Student: I have a target and a starting minibinder, and I want to learn what makes the binder better. These are the two chains.
Target, a peptidase C-terminal archaeal/bacterial domain-containing protein from Myxococcota: MRSRASLLLLLILACEGAEAEPTPPRRAAEFRSDVVDAALEQGSELVRTRGFQELGEPWRGFLVDRGSDVDQVSLRSGSCYVVLGVASEAVRSLELALYDSDGAEVDRQVAARDAERAELGASALHYCPPRSGTYFVAVRSVGSGLFAVRRFEGPTGLDVRLEGLLLRREGTAPTNGEPEAR
Starting binder, 69 residues: MKRNIKLKFIIPDDDTGEELTIVVTAEADPDDIEDIIEEPVSALAKELGKRFKAEYDPDSNTVYARVIN

A model of the two together, with the target as the first chain:
């Protein structure tokens, strides 16, 4: 097939991803939120400072209260991964879970907003897969809102304790910085 | 009797005008739909700085939430 016919073949290839719900290719900023984006970048800076590199585009979506969603990811043995999740202010609790190809839970983390503790509202997993393959990242919320999930990759041997970092931010839930003149 | 209700948000892209969608499923009694959708619609409206008009279509069992000016 010629390259122009390949555009139609790309649609056919999306159908072959039956196990993972194929995401339509409407990727960039399709459901933007300044609060979610600020939290994502703030958390990402902490993860990058630990020696991890961002991997691909963030997974974005919306959850209803007590709703869940799942994304398929490929992980390699020989690397470690951080999965960072953030959510909009109406989400009171964001849970991340990671499952292997057999459906076994291999990691879980919950972060909740606490009005008396100024938290980022971010949740993060750190996992070094013993086997390469397909894994599943699940999100679940208490409260409805927008979310974003970003993956990071780093070498083995980096010991990252992210829950302490996310809890130690003492500013109010995202400092509402003045719009900058630039 | 509870059924799976679709909640479909339809949001024009500010730059292209292309409609972007968010679709979620909730289990709800059709008689209670307006009460069930109020919280998620309000949460998204506040987050995006937009207002929605939500209408239930019983034929497709879908709530359509469209941005209004």
């Amino acid at each position: 097939m010629r390259s122009r016919a390949s555009l139609l073949l790309l649609l056919i290839l999306a159908c072959e991803g039956a196990e993972a719900e194929p995401t339509p290719p409407r990727r960039a900023a399709e459901f933007r939120s300044d609060v979610v984006d600020a939290a994502l970048e703030q958390g990402s800076e902490l993860v990058r400072t630990r020696g991890f590199q961002e991997l691909g585009e963030p997974w974005r979506g919306f959850l209803v209260d007590r709703g869940s969603d799942v994304d398929q990811v490929s992980l390699r043995s020989g690397s470690c991964y951080v999965v960072l999740g953030v959510a909009s202010e109406a989400v009171r609790s964001l849970e991340l879970a990671l499952y292997d190809s057999d459906g076994a839970e291999v990691d879980r983390q919950v972060a909740a907003r606490d009005a008396e503790r100024a938290e980022l509202g971010a949740s993060a997993l750190h996992y070094c897969p013993p086997r390469s393959g397909t894994y599943f990242v699940a999100v679940r919320s208490v409260g409805s809102g927008l979310f974003a999930v970003r993956r990071f990759e780093g070498p083995t041997g980096l010991d990252v304790r992210l829950e302490g970092l996310l809890l130690r931010r003492e500013g109010t839930a995202p400092t509402n910085g003045e719009p900058e003149a630039r | 009797m509870k059924r799976n209700i679709k909640l479909k948000f339809i949001i024009p892209d500010d730059d292209t005008g292309e409609e972007l969608t968010i679709v979620v499923t909730a289990e709800a009694d059709p008689d209670d739909i307006e009460d069930i959708i109020e919280e998620p619609v309000s949460a998204l409206a506040k987050e995006l700085g937009k207002r929605f008009k939500a209408e239930y279509d019983p034929d497709s069992n879908t709530v359509y939430a469209r941005v209004i000016n």

Student: Where does the binder sit?

Tutor: On a patch of the target built from strand residues such as F62, R66, D69 and L146, and loop residues such as F31, V64 and S144. Much of it is greasy, with charged and polar groups around it. The binder covers it with two strands and a helix. In strand 1, F9 and I11 touch the target's F62 and F31. In strand 2, L20, I22 and V24 lie over E30, F31, F62 and V64. From the helix, P40 and L44 reach F62, while E39 and E47 hydrogen-bond to the target's S144 and S33. Keep in mind that every structure and every effect on binding here is a computed estimate, plausible perhaps, but not a measurement.

Student: Starting from that baseline, do L20Q and P40A together do anything to binding at all?

Tutor: Yes, they are predicted to strengthen it, by a large margin, so both carry forward. In strand 2, L20 touched the target's E30 and F31; Q20 keeps only F31. In the helix, A40 still meets F62 and V64, as P40 did, and nearby L48 now reaches F31. Perhaps a polar side chain suits the rim of the patch better than leucine, but the two changes came together, so neither can claim the gain.

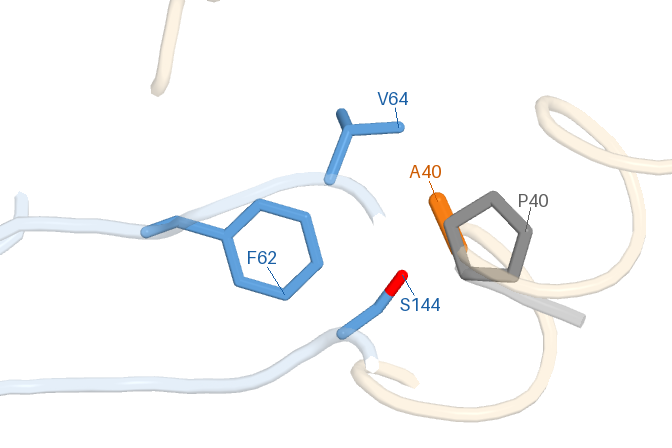
P40A in the binder's helix, near target residues F62, V64 and S144, with the old side chain in gray, the new one in orange and the target's residues in blue. In every panel, a dashed line is a polar contact in that particular model; the discussion ignores those that don't recur across predictions.

Student: Next is Q20N, at the same strand 2 position. What's its effect on binding to the target?

Tutor: Neutral, as predicted; the baseline stays. N20 still rests against the target's F31, as Q20 did, though the binder shifts a little. Asparagine is a shorter side chain with the same amide group, which may be why so little changes.

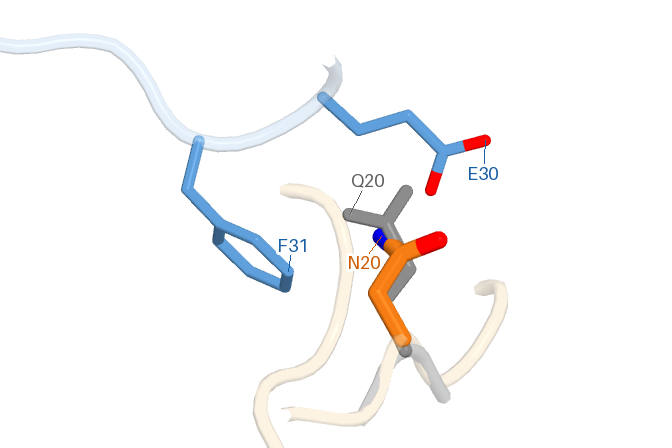
Q20N in strand 2, near target residues E30 and F31.

Student: Then I11V in strand 1 with L48Y in the helix. Is that variant an upgrade or a downgrade?

Tutor: Neither; the prediction is a sideways move, and the baseline stays. V11 keeps I11's contact with the target's F31. Y48 holds on to F31, adds L146 and hydrogen-bonds to the backbone of R32. The binder also shifts: K6 gains a salt bridge with the target's D69, while F9, A40 and A43 lose contacts. The gains and losses may roughly cancel.

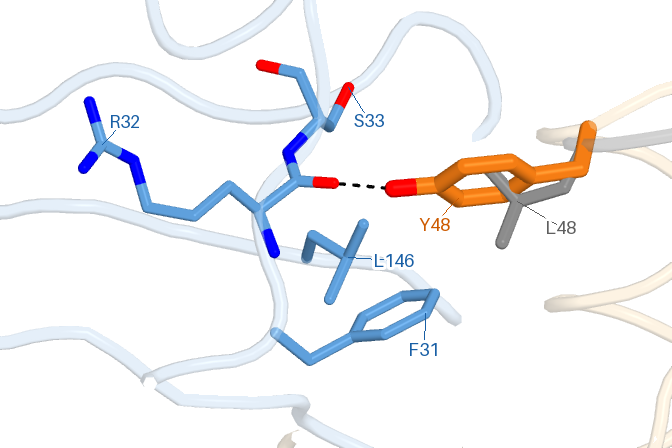
L48Y in the helix, near target residues F31, R32, S33 and L146.

Student: T25S trims one methyl group in strand 2. Is it tolerated without loss of affinity?

Tutor: Yes, and predicted affinity even improves, plainly though not hugely. S25 joins the baseline. T25 had only slight contact with the target's V64. S25 pairs backbone to backbone with F62 and V64, and also hydrogen-bonds to D69. The binder shifts too, so that K6 forms a salt bridge with D69 and T21 pairs with the backbones of A29 and F31, at the cost of F9's and I11's contacts. The smaller serine probably lets the strand sit closer.

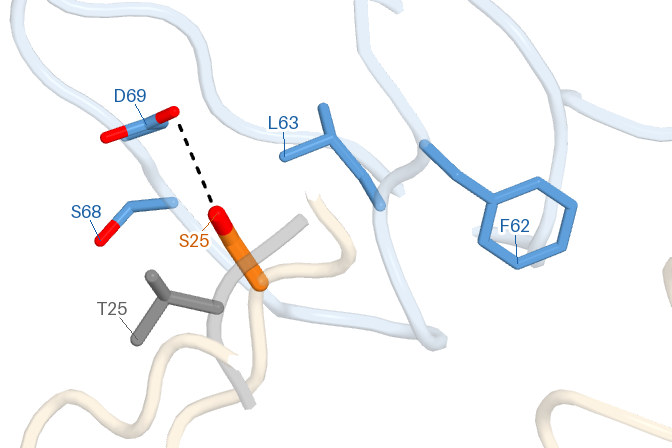
T25S in strand 2, near target residues F62, L63, S68 and D69.

Student: Now S25V and A26W, neighbors in strand 2. Do they reduce the binder's affinity for the target?

Tutor: Yes, modelled affinity seems to decrease, and the baseline stays. V25 has no steady contact, so S25's links to F62, V64 and D69 all go. W26 still touches V64, as A26 did. F9 and I11 regain their phenylalanine contacts, but K6 loses its salt bridge with D69. Valine cannot hydrogen-bond through its side chain, which may be part of the cost; how much W26 adds to it is unknown.

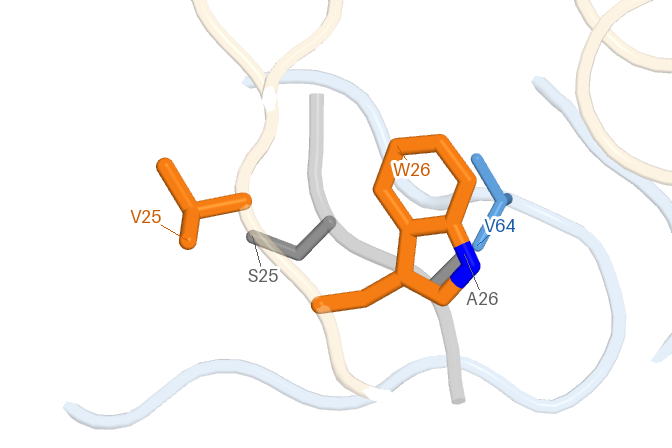
S25V and A26W in strand 2, near target residue V64.

Student: Do E18Q, E19T, A26R and E39A, made together, do anything to binding at all?

Tutor: Yes, they are predicted to weaken it, and badly; none is kept. In strand 2, residues 18 and 19 make only slight contact before and after. R26 reaches much further than A26, touching V64, R66 and G67 and hydrogen-bonding to the backbone of D65, but it also brings a positive charge close to the target's R66. In the helix, A39 loses E39's contact with V64, and S25 loses its backbone pairing. Repulsion between the two arginines is a plausible contributor, though four changes are mixed here.

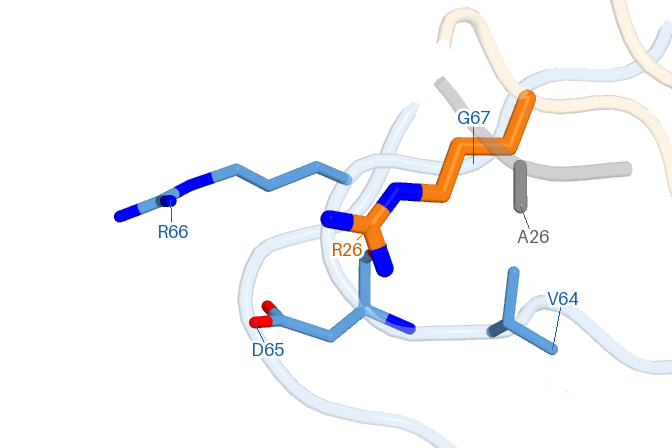
A26R in strand 2, near target residues V64, D65, R66 and G67.

Student: Another set of four: N4M in strand 1, V24M in strand 2, and E39N and L48W in the helix. What's the effect on binding?

Tutor: Negative, and strongly so by prediction; the baseline stays. M4 barely meets S68, just like N4. M24 touches L63 and V64 as well as V24's F62, and W48 keeps F31 while hydrogen-bonding to the backbone of R32. N39 has only slight contact with S144, where E39 had touched V64. The binder shifts, and K6's salt bridge with D69, Q20's contact with F31 and T21's pairing with A29 disappear. Bigger side chains do gain contacts here, so a contact tally alone doesn't explain the drop.

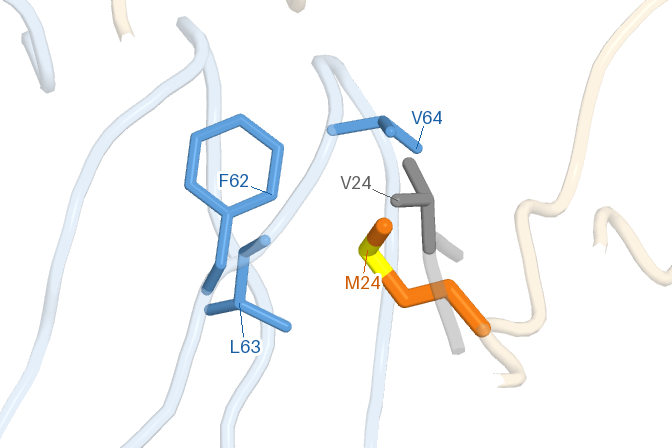
V24M in strand 2, near target residues F62, L63 and V64.

Student: T21S stands alone, in strand 2. For binding to the target, is it an upgrade or a downgrade?

Tutor: A downgrade, according to the prediction, so T21 stays. T21 pairs through its backbone with the target's A29 and F31; S21 only brushes R27 and F31. The binder shifts, K6 loses D69 and V23 loses its backbone pairing with F62, while F9, I11 and A40 gain contacts. Serine is less suited than threonine to strands in general, which may loosen this edge.

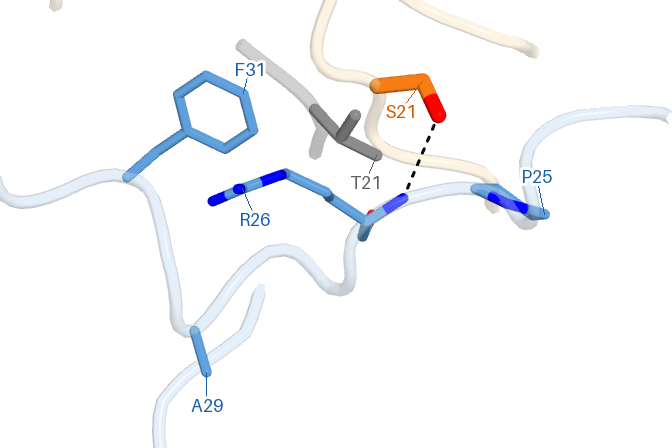
T21S in strand 2, near target residues P25, R26, A29 and F31.

Student: Is N4I, in strand 1, tolerated without loss of affinity?

Tutor: Yes, it is tolerated, with predicted affinity unchanged, and the baseline stays. Both N4 and I4 barely meet the target's S68, so this position probably has little to lose or gain.

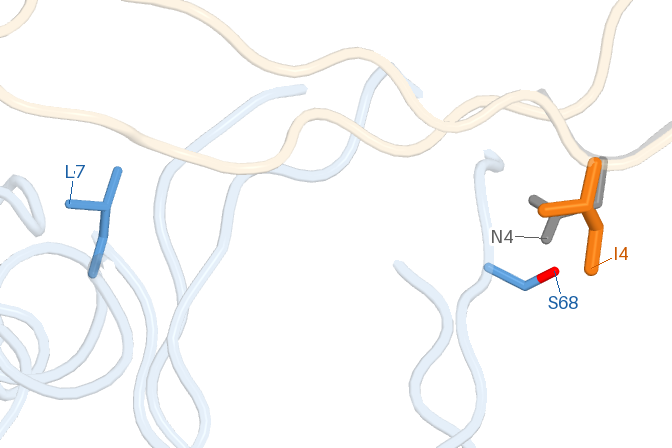
N4I in strand 1, near target residues L7 and S68.

Student: K6T in strand 1, with E19D, I22V and E27Q in strand 2. Does this set reduce the binder's affinity?

Tutor: Yes, expected affinity seems to fall a long way, and the set is dropped. T6 has no charge to pair with the target's D69, and Q27 none to pair with R140, so two salt bridges vanish. D19 loses a slight contact with A29. V22 keeps F31 but not I22's contacts with G61 and F62. The binder settles in a different position, so the damage can't be assigned to one change; losing charge pairs is a reasonable suspect.

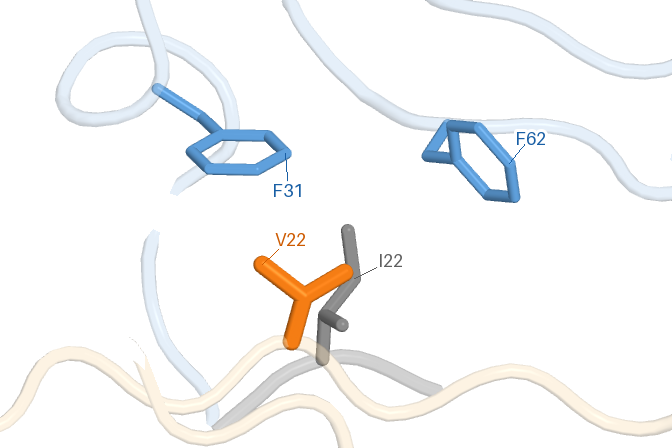
I22V in strand 2, near target residues F31 and F62.

Student: Do R3E in strand 1 and E27L in strand 2 do anything to binding at all?

Tutor: Not really; the prediction is neutral, and the baseline stays. Residue 3 has no steady contact either way. L27 gives up E27's salt bridge with the target's R140 for slight contact with R66 and G67. That salt bridge is therefore probably worth little by itself, unless R3E hides a cost.

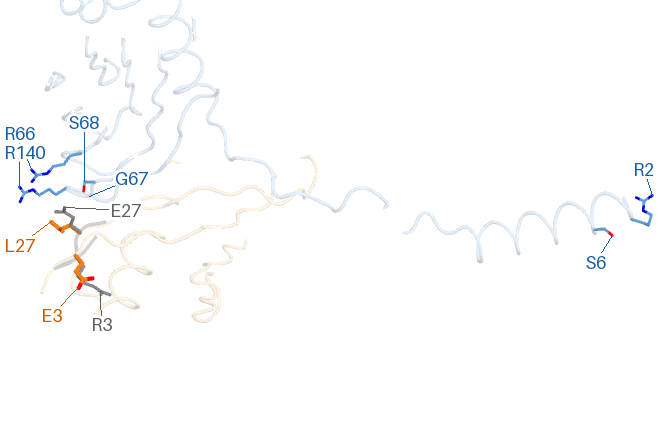
R3E and E27L, near target residues R2, S6, R66, G67, S68 and R140.

Student: T21F and A26E in strand 2, with E39K and L48F in the helix. What's the effect?

Tutor: Negative, again strongly, in the prediction; the baseline stays. The model finds no placement it trusts for this variant, so there are no new contacts to compare. What is at stake is T21's backbone pairing with A29 and F31, the contacts of A26 and E39 with V64, and L48's with F31. Which change does the harm can't be told.

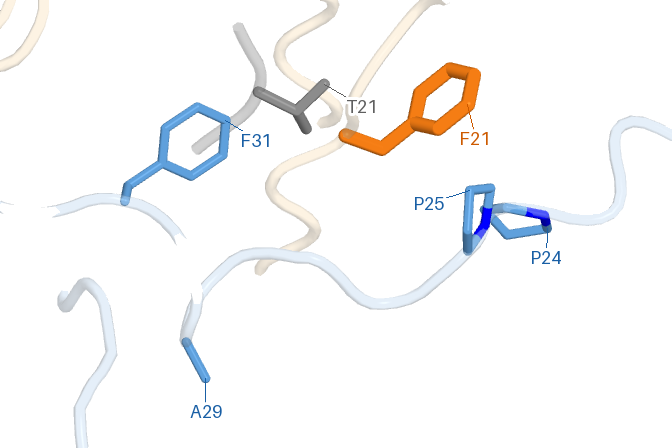
T21F in strand 2, near target residues P24, P25, A29 and F31.

Student: R3L and K6L in strand 1, T21H and S25K in strand 2. Upgrade or downgrade?

Tutor: A downgrade, by prediction, and the baseline stays. L6 cannot make K6's salt bridge with D69. H21 barely touches A28 in place of T21's backbone pairing, and K25 only grazes V64, without S25's links to F62, V64 and D69. L3 touches nothing steadily, as R3 did. F9, I11 and V24 gain greasy contacts, yet these don't seem to make up for the lost polar ones.

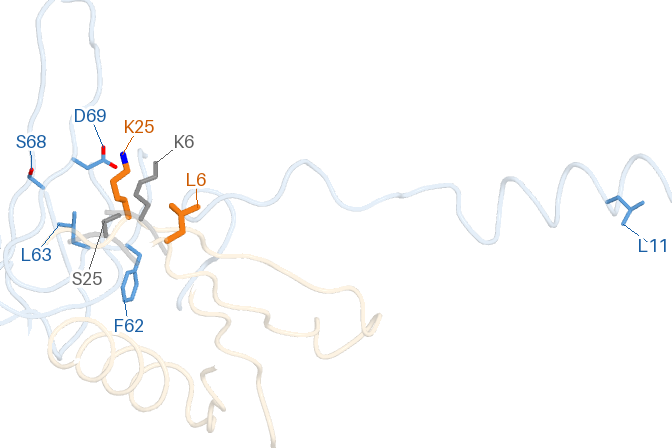
K6L and S25K, near target residues L11, F62, L63, S68 and D69.

Student: Is I36L, in the helix, tolerated without loss of affinity?

Tutor: Yes, tolerated, with modelled affinity unchanged; the baseline keeps I36. Neither side chain has steady contact with the target, and the two are alike in size and greasiness, so a flat result is unsurprising.

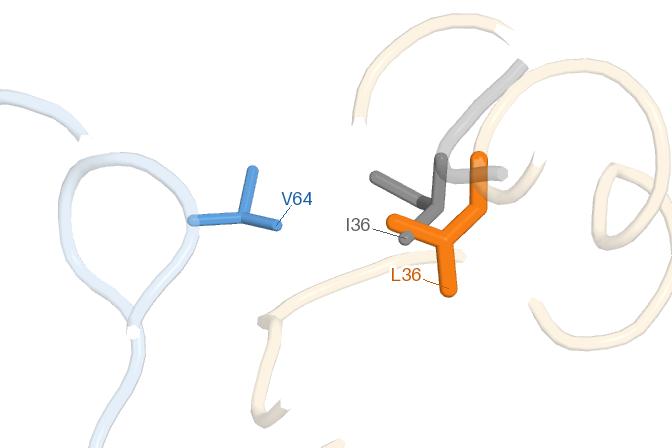
I36L in the helix, near target residue V64.

Student: I22V comes round again, now with A40P, which restores the starting proline. Does the pair reduce affinity?

Tutor: Yes, predicted affinity seems to drop sharply, and neither change is kept. V22 only grazes R27, where I22 had touched F31, G61 and F62. P40 meets F62 and V64, more than A40 did, and E39 regains hydrogen bonds with S144. Against that, K6 loses D69 and T21 loses its backbone pairing. Valine is smaller than isoleucine and may fill the site less well, but the proline could share the blame.

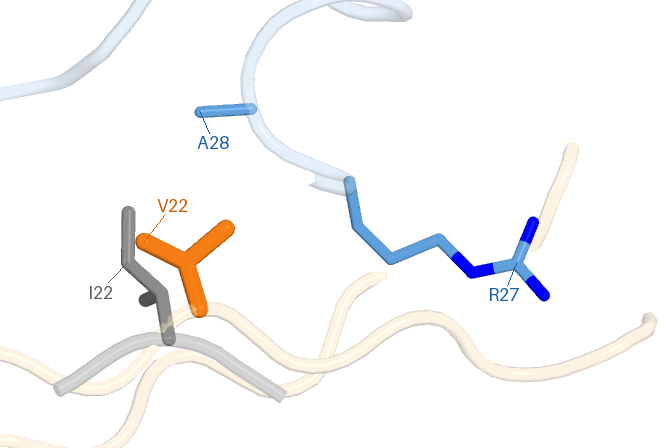
I22V in strand 2, near target residues R27 and A28.

Student: Does L44F, alone in the helix, do anything to binding at all?

Tutor: Yes, it is predicted to weaken it greatly, so L44 stays. L44 rests on the target's F62. With F44 the model has no placement it trusts, so there are no contacts to explain the loss. The bulkier aromatic ring may simply not fit there.

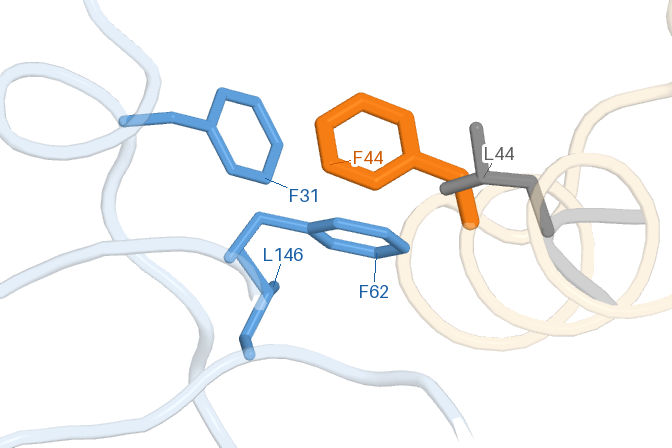
L44F in the helix, near target residues F31, F62 and L146.

Student: T21S returns, now with V23I and E27T in strand 2 and A43G in the helix. What's the effect on binding?

Tutor: Positive, by prediction: a plain gain, and all four join the baseline. This time S21 keeps the backbone pairing with A29 and F31 that it lost when changed alone. I23 keeps V23's pairing with F62. T27 swaps the salt bridge with R140 for slight contact with R66, G67 and S68, and G43 touches F62 less than A43 did. I36 gains V64, E39 gains a hydrogen bond with S144, and I22 loses F62. Isoleucine favors strands, so I23 may steady this one, but no single change can be credited.

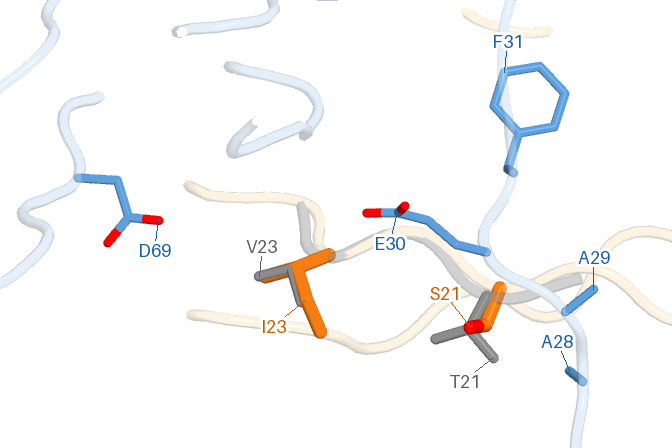
T21S and V23I in strand 2, near target residues A28, A29, E30, F31 and D69.

Student: So which design is the best overall?

Tutor: This last one, predicted to bind far better than the start. It carries L20Q, T21S, V23I, T25S, E27T, P40A and A43G.
Final binder: MKRNIKLKFIIPDDDTGEEQSIIVSATADPDDIEDIIEEAVSGLAKELGKRFKAEYDPDSNTVYARVIN

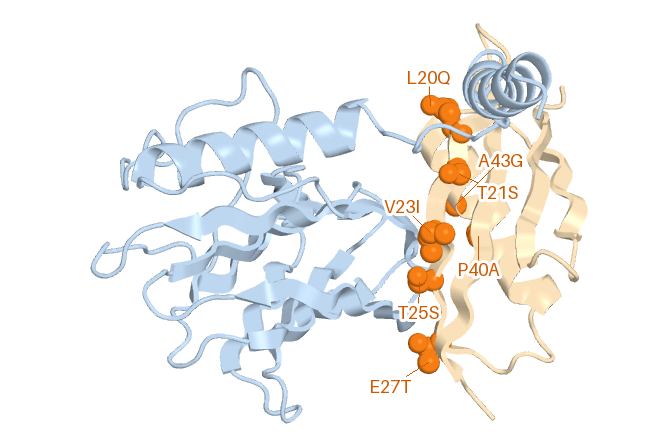
The whole final complex, with the target in pale blue, the binder in pale orange and the side chains that differ from the start as orange spheres.

Student: What does this target want from a binder, then?

Tutor: The predictions favor a strand 2 that pairs closely with the target's A29, F31, F62 and V64. Position 25 wants a small polar side chain: serine helped on its own, while valine and lysine appeared only in losing sets. Position 22 seems to want isoleucine, since valine was in two sets that did badly, though never alone. Position 20 accepts glutamine or asparagine against F31. Position 21 depends on its surroundings, as serine lost alone but won in company.

In the helix, keep leucine at 44 over F62; phenylalanine there was heavily penalized on its own. At 48, leucine serves well and tyrosine was harmless alongside I11V, while tryptophan and phenylalanine came only in losing sets. E39 is worth keeping, with the same doubt, because its replacements always came in groups.

Near D69, favor a positive charge at 6: variants that lost that salt bridge all fared worse, though other things changed too. At 26, keep alanine, and be wary of placing a positive charge beside R66. Positions 4 and 36 look forgiving, and the salt bridge from 27 to R140 seems dispensable. Above all, don't chase contacts for their own sake: several variants gained them and were still predicted to bind worse.